# Substitutions in a minibinder against a DUF4936 family protein

The target was a DUF4936 family protein from Polynucleobacter.

Target sequence: MTLYVYFKFFVSDHPMIAGSIREMQEQLLLEYPSLNCDLLKRPHADEEGRETWMEVYRGVASEPSQFIERLKELAFKNDLPQPRRNEIFISID

Starting binder sequence: SEEDRERVRRFIEALERFARREFRENNPYGISEEEFEDVLELIEELAERYGGASYEELLDELYEMAKGLEEDARDFLFNAAYLAKRAIR

Predicted complex (target, then binder):
């Protein structure tokens, strides 16, 4: 199971966001040792100049709702851009 | 501190303002009037009980109180809080 979380924002509004997200992901790794995290973005901003970034989380299959609530808490405390959109995917096989 | 108390006051005022504006103009999570009233009641309780707290303590309590809301109302509140935090920077 893979959780994708994405959001749109102006990078100028959050100049230190990559560091903030990586610190959040490091905290989550301490709480969820089997977790695997990634941080991606679309290659181009939209016509308004907003970038789209995506967090990727694997290794949470046993308690996904508990993990999602913890992630929302940390995103709130770290002032990450809103709204955040969540999507869950599973392997076909 | 005095600066921290003013920050708390400004945050609470902004939070209510953005919650009302977002419900009226965007309603990004499609919450009902009943759910919006729950959000406003939470903000009022936060102001009454924690207006004298530190800013960090206020944010912690906001998060804990938000657990009593339905998921969409909680997400709505977090969006309004995000806007409020940015407005008072």
């Amino acid at each position: 199971m893979t959780l994708y979380v994405y959001f749109k924002f102006f990078v100028s509004d959050h100049p230190m966001i990559a560091g903030s997200i990586r610190e959040m992901q490091e905290q989550l790794l301490l709480e969820y040792p089997s977790l695997n995290c990634d941080l991606l973005k679309r290659p181009h901003a939209d016509e308004e100049g907003r970038e789209t970034w995506m967090e990727v989380y694997r290794g949470v299959a046993s308690e996904p709702s508990q993990f999602i609530e913890r992630l929302k808490e940390l995103a709130f405390k770290n002032d990450l851009p809103q709204p955040r959109r969540n999507e869950i995917f599973i392997s076909i096989d | 501190s005095e600066e921290d108390r003013e920050r708390v006051r400004r945050f609470i005022e902004a939070l209510e303002r953005f919650a009302r504006r977002e419900f009226r103009e965007n309603n990004p999570y499609g919450i009902s009037e009943e759910e919006f009233e729950d959000v406003l009641e939470l903000i009022e309780e936060l102001a009454e009980r924690y207006g004298g707290a530190s800013y960090e303590e206020l944010l912690d309590e906001l998060y804990e109180m938000a657990k009593g809301l339905e998921e969409d109302a909680r997400d709505f509140l977090f969006n309004a809080a995000y806007l409020a935090k940015r407005a008072i920077r």

All structures and binding outcomes described here were computed predictions, not measurements.

## Tyr63→Asn

Binder Tyr63, in helix 3, lay against target Glu73 and Phe76 and hydrogen-bonded to the Glu69 backbone. Its replacement was predicted to favor binding, and this design became the parent sequence, the baseline for further substitutions. Asn63 lost the hydrogen bond but kept both other contacts, while binder Lys67 and Phe78 reached target Glu69 and Lys72, respectively. Removing tyrosine perhaps let these neighbors settle closer.

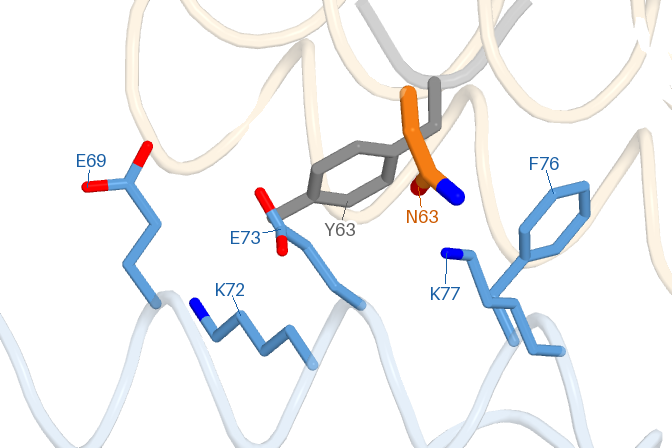
Tyr63→Asn beside target Glu69, Lys72, Glu73, Phe76 and Lys77, with the old side chain gray, the new one orange and target residues blue. Here and below, any dashes link polar atoms that lie close in one sampled model; the text goes by what most predictions agree on, which may be fewer bonds.

## Ala53→Leu

Binder Ala53 sat in a loop without lasting target contact. Predicted affinity was maintained, and the parent sequence stayed. Leu53 made no steady contact either, so its extra bulk apparently had nothing to cover.

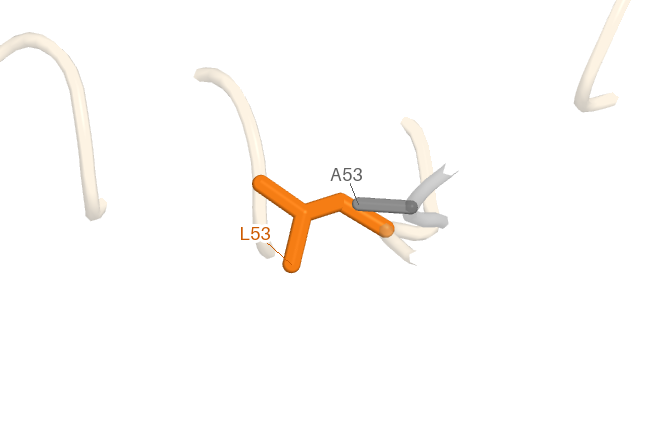
Ala53→Leu, with no target residue near enough to draw.

## Asn79→Ser/Tyr82→Asn

In binder helix 4, Asn79 touched target Gln82, while Tyr82 hydrogen-bonded to target His14 and rested against His14, Leu80, Pro81 and Gln82. With these substitutions, predicted affinity fell sharply, and they were dropped. The binder could not be placed reliably. Losing the broad aromatic surface was a plausible cause, though it was not tested separately.

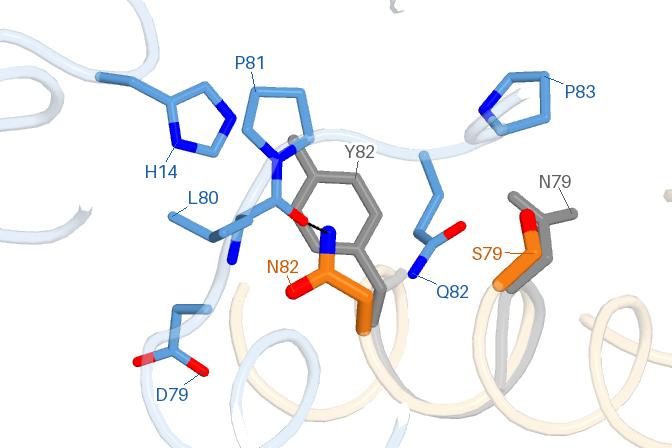
Asn79→Ser/Tyr82→Asn near target His14 and the Asp79–Pro83 stretch.

## Lys67→Glu/Ala81→Arg/Arg86→Lys

Binder Lys67 touched target Glu69 and formed a salt bridge with Glu73. Binder Ala81 met target Phe76, and binder Arg86 held target Asp13 through a salt bridge and backbone hydrogen bond. The combination was strongly affinity-reducing in the prediction and was discarded. No dependable binding arrangement emerged. Charge repulsion at 67, crowding at 81 or poorer hydrogen bonding at 86 could each have contributed.

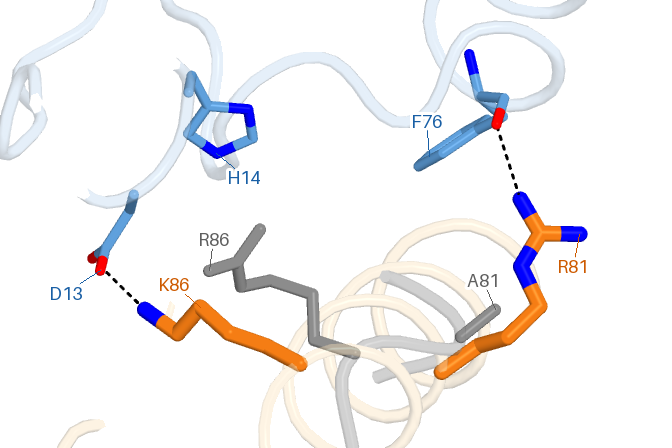
Ala81→Arg and Arg86→Lys with target Asp13, His14 and Phe76.

## Asn63→Trp/Lys67→Leu/Phe78→Leu

Binder Asn63 contacted target Glu73 and Phe76, binder Lys67 met target Glu69 and Glu73, and binder Phe78 touched target Lys72 and Phe76. This design was predicted to outperform the parent sequence and replaced it. Trp63 spanned target Glu69, Lys72, Glu73 and Phe76, while Leu67 retained only Glu69 and Leu78 only Phe76. The broad indole ring may have outweighed the lost salt bridge, although all three changed together.

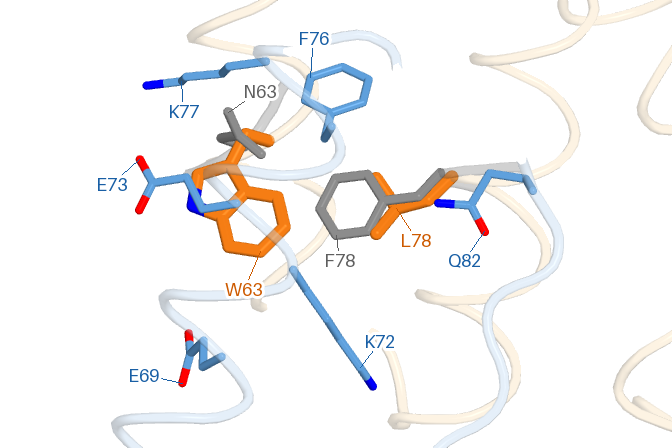
Asn63→Trp and Phe78→Leu with target Glu69, Lys72, Glu73, Phe76, Lys77 and Gln82.

## Trp63→Tyr/Leu78→Asn/Ala81→Val

Binder Trp63 covered the target helix, Leu78 leaned on target Phe76, and Ala81 only grazed it. The modelled variant looked like a worse binder and was set aside. All three new residues touched Phe76, but Tyr63 missed target Glu69 and Lys72. Binder Leu62 and Leu67 also lost their contacts, and Lys85 its hydrogen bond, suggesting a looser fit.

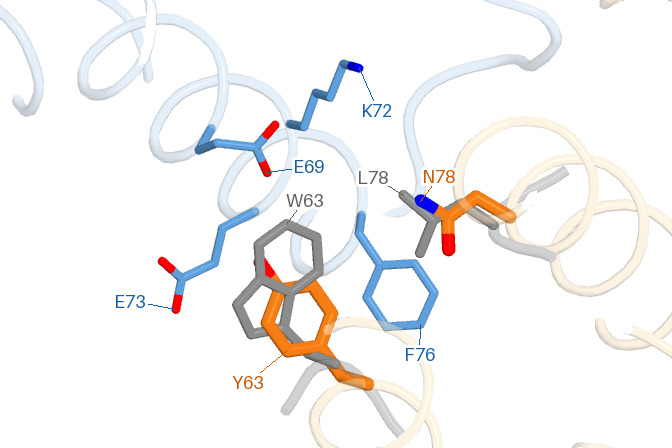
Trp63→Tyr and Leu78→Asn with target Glu69, Lys72, Glu73 and Phe76.

## Tyr29→Val/Leu78→Phe/Arg86→Phe

Binder Tyr29, in a loop, lay against target Pro83 and hydrogen-bonded to the Arg84 backbone. Binder Leu78 met target Phe76, and binder Arg86 paired with target Asp13. The predicted effect was highly unfavorable, so the parent sequence stayed. The complex had no trustworthy geometry, possibly because two separate anchors were altered at once.

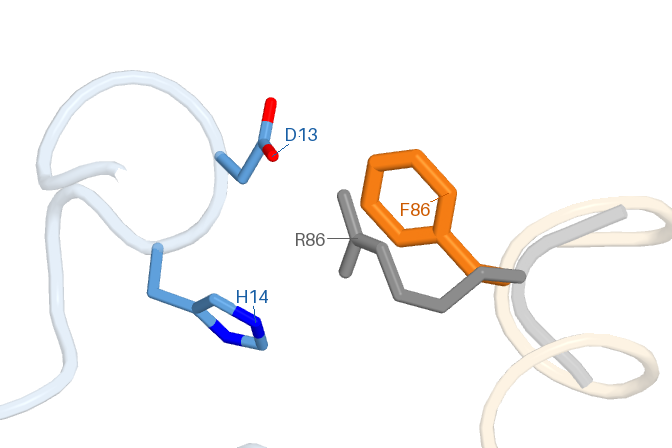
Arg86→Phe beside target Asp13 and His14.

## Arg7→Lys/Asn26→Arg/Phe36→Leu

Binder Arg7 and Asn26, in helix 1, and Phe36, in helix 2, had no persistent target contacts. Predicted affinity increased, and all three substitutions were carried forward. Only Arg26 reached the target, just brushing Pro83, so the contacts did little to explain the gain.

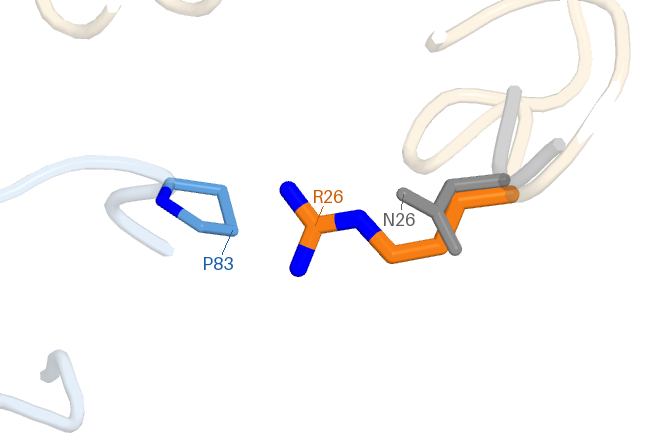
Asn26→Arg near target Pro83.

## Glu56→Ala

Binder Glu56, in helix 3, did not steadily engage the target. With alanine there, predicted affinity was preserved, and the parent sequence was kept. Ala56 also stayed clear, suggesting that this charge mattered little.

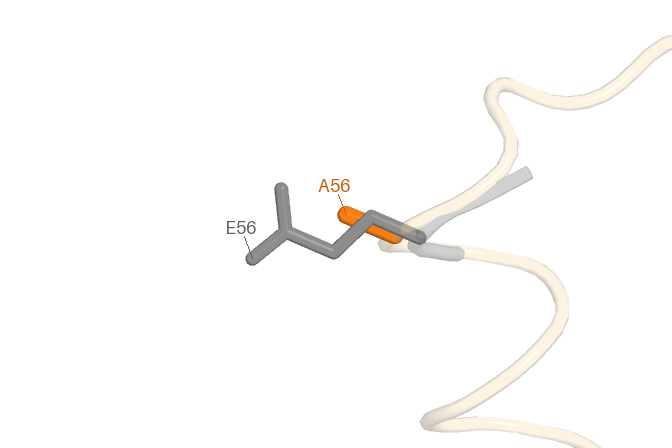
Glu56→Ala, with no target residue within drawing range.

## Trp63→Tyr

Binder Trp63 lay across target Glu69, Lys72, Glu73 and Phe76. This single substitution greatly reduced predicted affinity and was not kept. Tyr63 hydrogen-bonded to the Glu69 and Glu73 backbones, and binder Arg74 gained a salt bridge with target Glu69. However, the ring covered only Glu73 and Phe76, and binder Leu67 lost Glu69. New polar bonds apparently could not replace that coverage. Since asparagine had also beaten tyrosine, size alone did not explain this position.

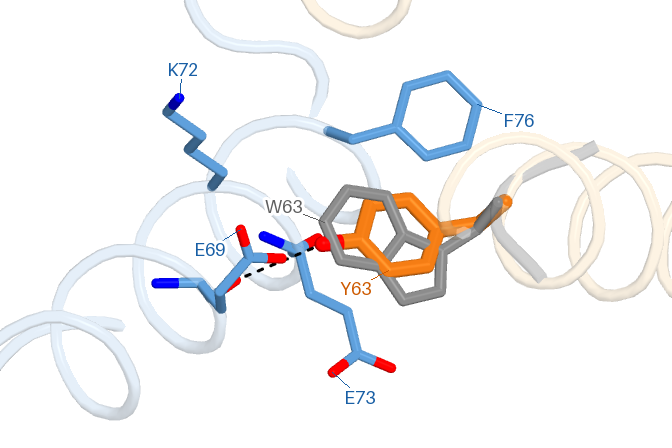
Trp63→Tyr against target Glu69, Lys72, Glu73 and Phe76.

## Glu41→Ala/Glu56→Ala/Asn79→Tyr

Binder Glu41, in helix 2, and Glu56 lacked stable target contacts, while Asn79 touched target Gln82. The design was predicted to perform on par with the parent sequence and was not adopted. Neither alanine engaged the target. Tyr79 reached target Pro83 as well as Gln82, without evident benefit in this combination.

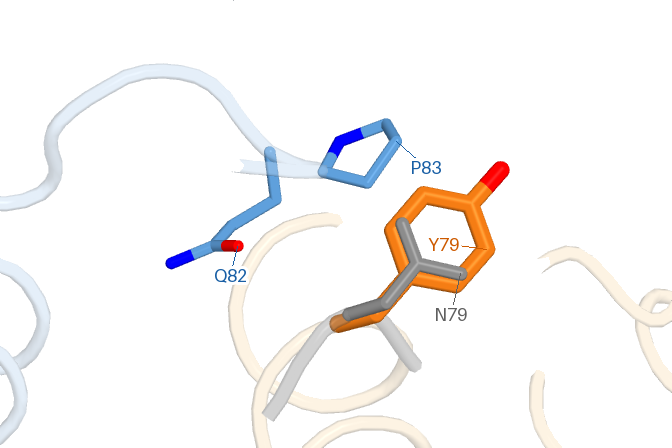
Asn79→Tyr alongside target Gln82 and Pro83.

## Tyr29→Asp/Leu62→Phe/Leu67→Met

Binder Tyr29 held target Pro83 and Arg84, while binder Leu62 and Leu67 touched target Phe76 and Glu69, respectively. The modelled variant looked like a much worse binder and was discarded. Phe62 and Met67 kept those partners, but Asp29 lost both of its own. Binder Trp63 also left target Glu69, and binder Asn79 left target Gln82. Losing the loop anchor may have loosened the wider interface.

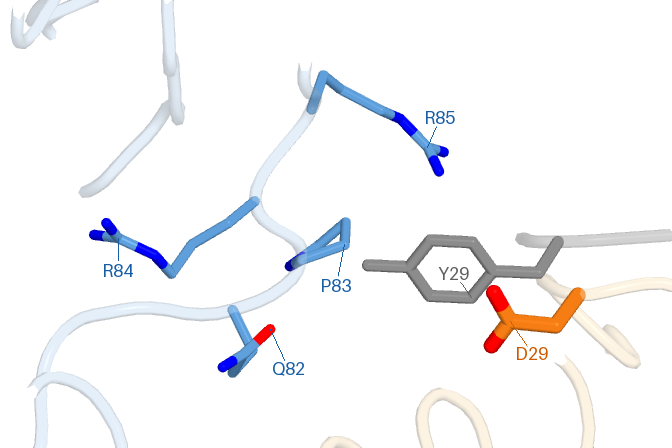
Tyr29→Asp near target Gln82, Pro83, Arg84 and Arg85.

## Gly52→Asp/Trp63→Tyr/Leu78→Phe

Binder Gly52, in a loop, had no regular target partner, whereas Trp63 spanned the target helix and Leu78 met target Phe76. The predicted effect was very unfavorable, and nothing was carried forward. Asp52 stayed clear and Phe78 kept Phe76, but Tyr63 again missed target Glu69 and Lys72. Binder Leu59, Asp60 and Leu67 lost contacts, though Arg74 gained one. Trp63→Tyr alone had caused a large predicted drop, so it probably sufficed here.

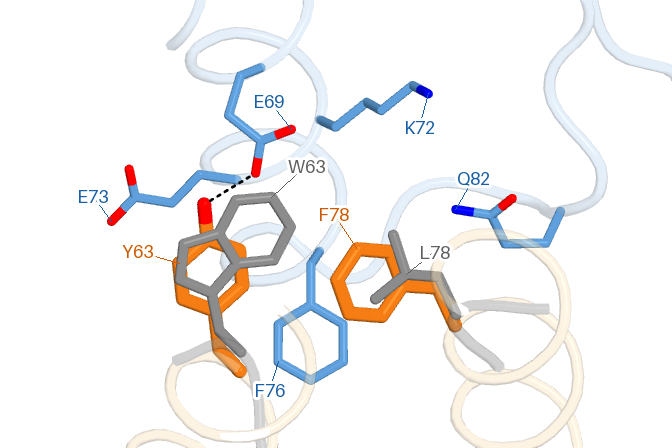
Trp63→Tyr and Leu78→Phe with target Glu69, Lys72, Glu73, Phe76 and Gln82.

## Asn79→Tyr/Ile88→Val

Binder Asn79 touched target Gln82, and Ile88, in the same helix, had no lasting target contact. Predicted affinity increased, making this the parent sequence. Tyr79 again added target Pro83, a good partner for an aromatic ring, while Val88 stayed clear. Binder Ala81 gained target Phe76, but binder Leu59 and Asp60 lost target Phe76 and Lys77, respectively. Tyr79 had earlier appeared in a neutral design, so it could not take sole credit.

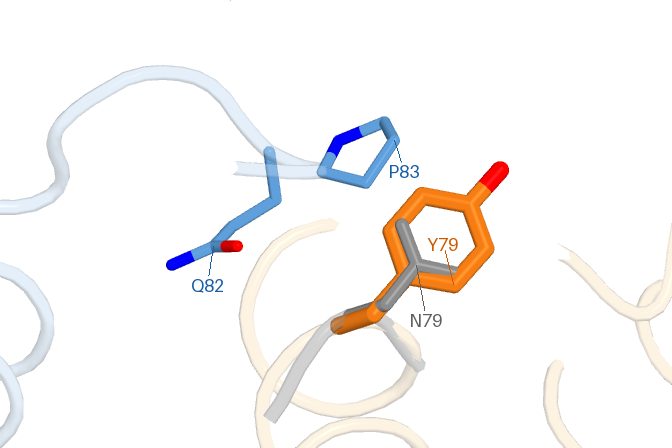
Asn79→Tyr next to target Gln82 and Pro83.

## Leu62→Glu/Asp75→Arg/Tyr82→Glu

Binder Leu62 touched target Phe76, binder Asp75 paired with target Lys72, and binder Tyr82 engaged target His14 and the Asp79–Gln82 loop. With these substitutions, predicted affinity plunged, and the parent sequence stayed. The binder found no convincing position. Likely liabilities were charge beside Phe76, arginine facing lysine, and the missing aromatic ring.

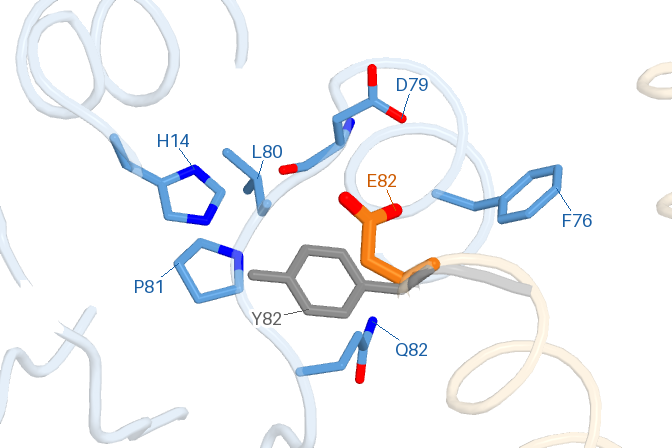
Tyr82→Glu, overlaid on the earlier design's pose, with target His14, Phe76 and Asp79–Gln82.

## Phe18→Leu/Ser54→Pro/Arg74→Met

Binder Phe18, in helix 1, and Ser54, in a loop, had no steady target partners, while Arg74 formed a salt bridge with target Glu69. The combination was predicted to enhance affinity and became the parent sequence. None of the new residues steadily touched the target. The salt bridge was apparently dispensable, but the contacts left the gain unexplained.

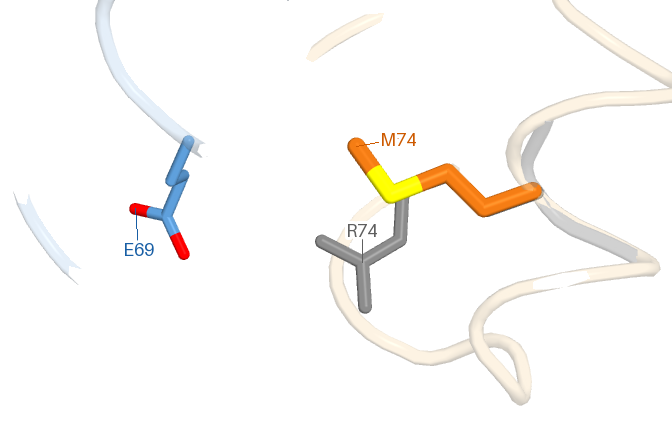
Arg74→Met near target Glu69.

## Leu62→Tyr/Lys85→Arg

Binder Leu62 and Lys85 both touched target Phe76, and Lys85 also bonded to its backbone and paired with target Asp79. This design was predicted to perform far worse than the parent sequence and was dropped. Both replacements kept those contacts, while target Asp79 gained a salt bridge with binder Arg86 and lost binder Tyr82. Such modest changes did not explain the drop, though crowding around Phe76 was possible.

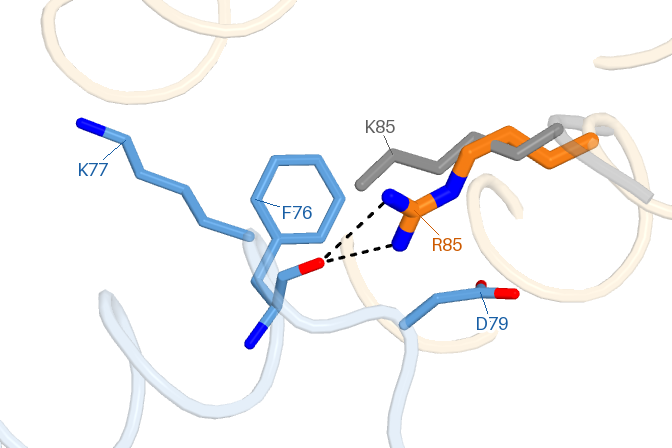
Lys85→Arg with target Phe76, Lys77 and Asp79.

## Trp63→Tyr/Asp75→Glu/Tyr82→Ser

Binder Trp63 covered the target helix, Asp75 paired with target Lys72, and Tyr82 engaged target His14 and the nearby loop. The modelled variant looked like a much weaker binder and was not kept. Its placement was uncertain. Glu75 preserved the charge, so shrinking both aromatic anchors seemed the likelier cause.

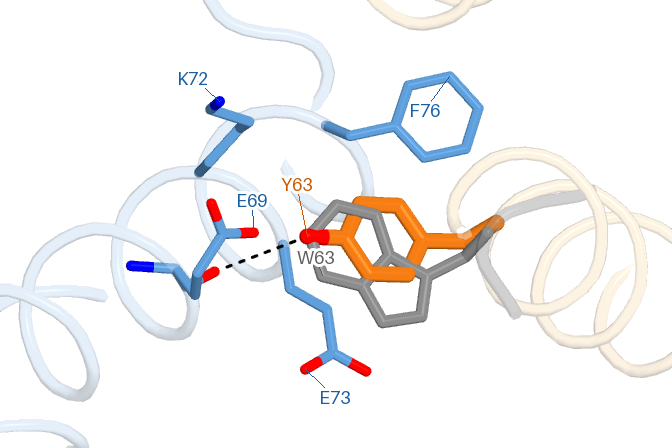
Trp63→Tyr with target Glu69, Lys72, Glu73 and Phe76.

## What the predictions favored

The best design arose from Phe18→Leu/Ser54→Pro/Arg74→Met and also carried Lys7, Arg26, Leu36, Trp63, Leu67, Leu78, Tyr79 and Val88. It was predicted to bind far better than the start, with a confidently modelled interface.

Final binder sequence: SEEDREKVRRFIEALERLARREFRERNPYGISEEELEDVLELIEELAERYGGAPYEELLDELWEMALGLEEDAMDFLLYAAYLAKRAVR

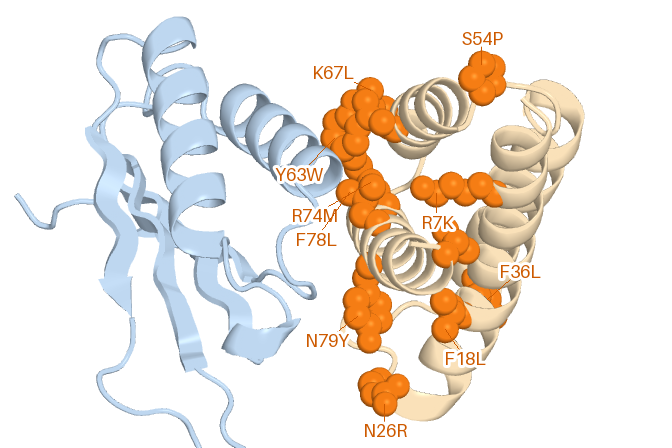
The final complex, with the target pale blue, the binder pale orange and side chains differing from the start as orange spheres.

On the target helix, the predictions favored tryptophan at binder position 63, the best-isolated preference. Compact nonpolar binder residues Leu62, Leu78 and Ala81 surrounded target Phe76, and binder Leu67 met target Glu69. Acidic binder residues Glu71 and Asp75 complemented target Lys72.

Along the target loops, the favored design used aromatic rings: binder Tyr82 against target His14 and Asp79–Gln82, and binder Tyr29 and Tyr79 against target Pro83. Binder Pro28 added a backbone hydrogen bond to target Arg85, while basic binder residues Lys85 and Arg86 paired with target Asp79 and Asp13, respectively.

The predictions argued most directly against tyrosine at binder position 63. From combined substitutions only, they also discouraged replacing binder Tyr29, Tyr82 or Arg86, putting bulkier or charged residues at 62 and 81, and setting like charges against the target helix.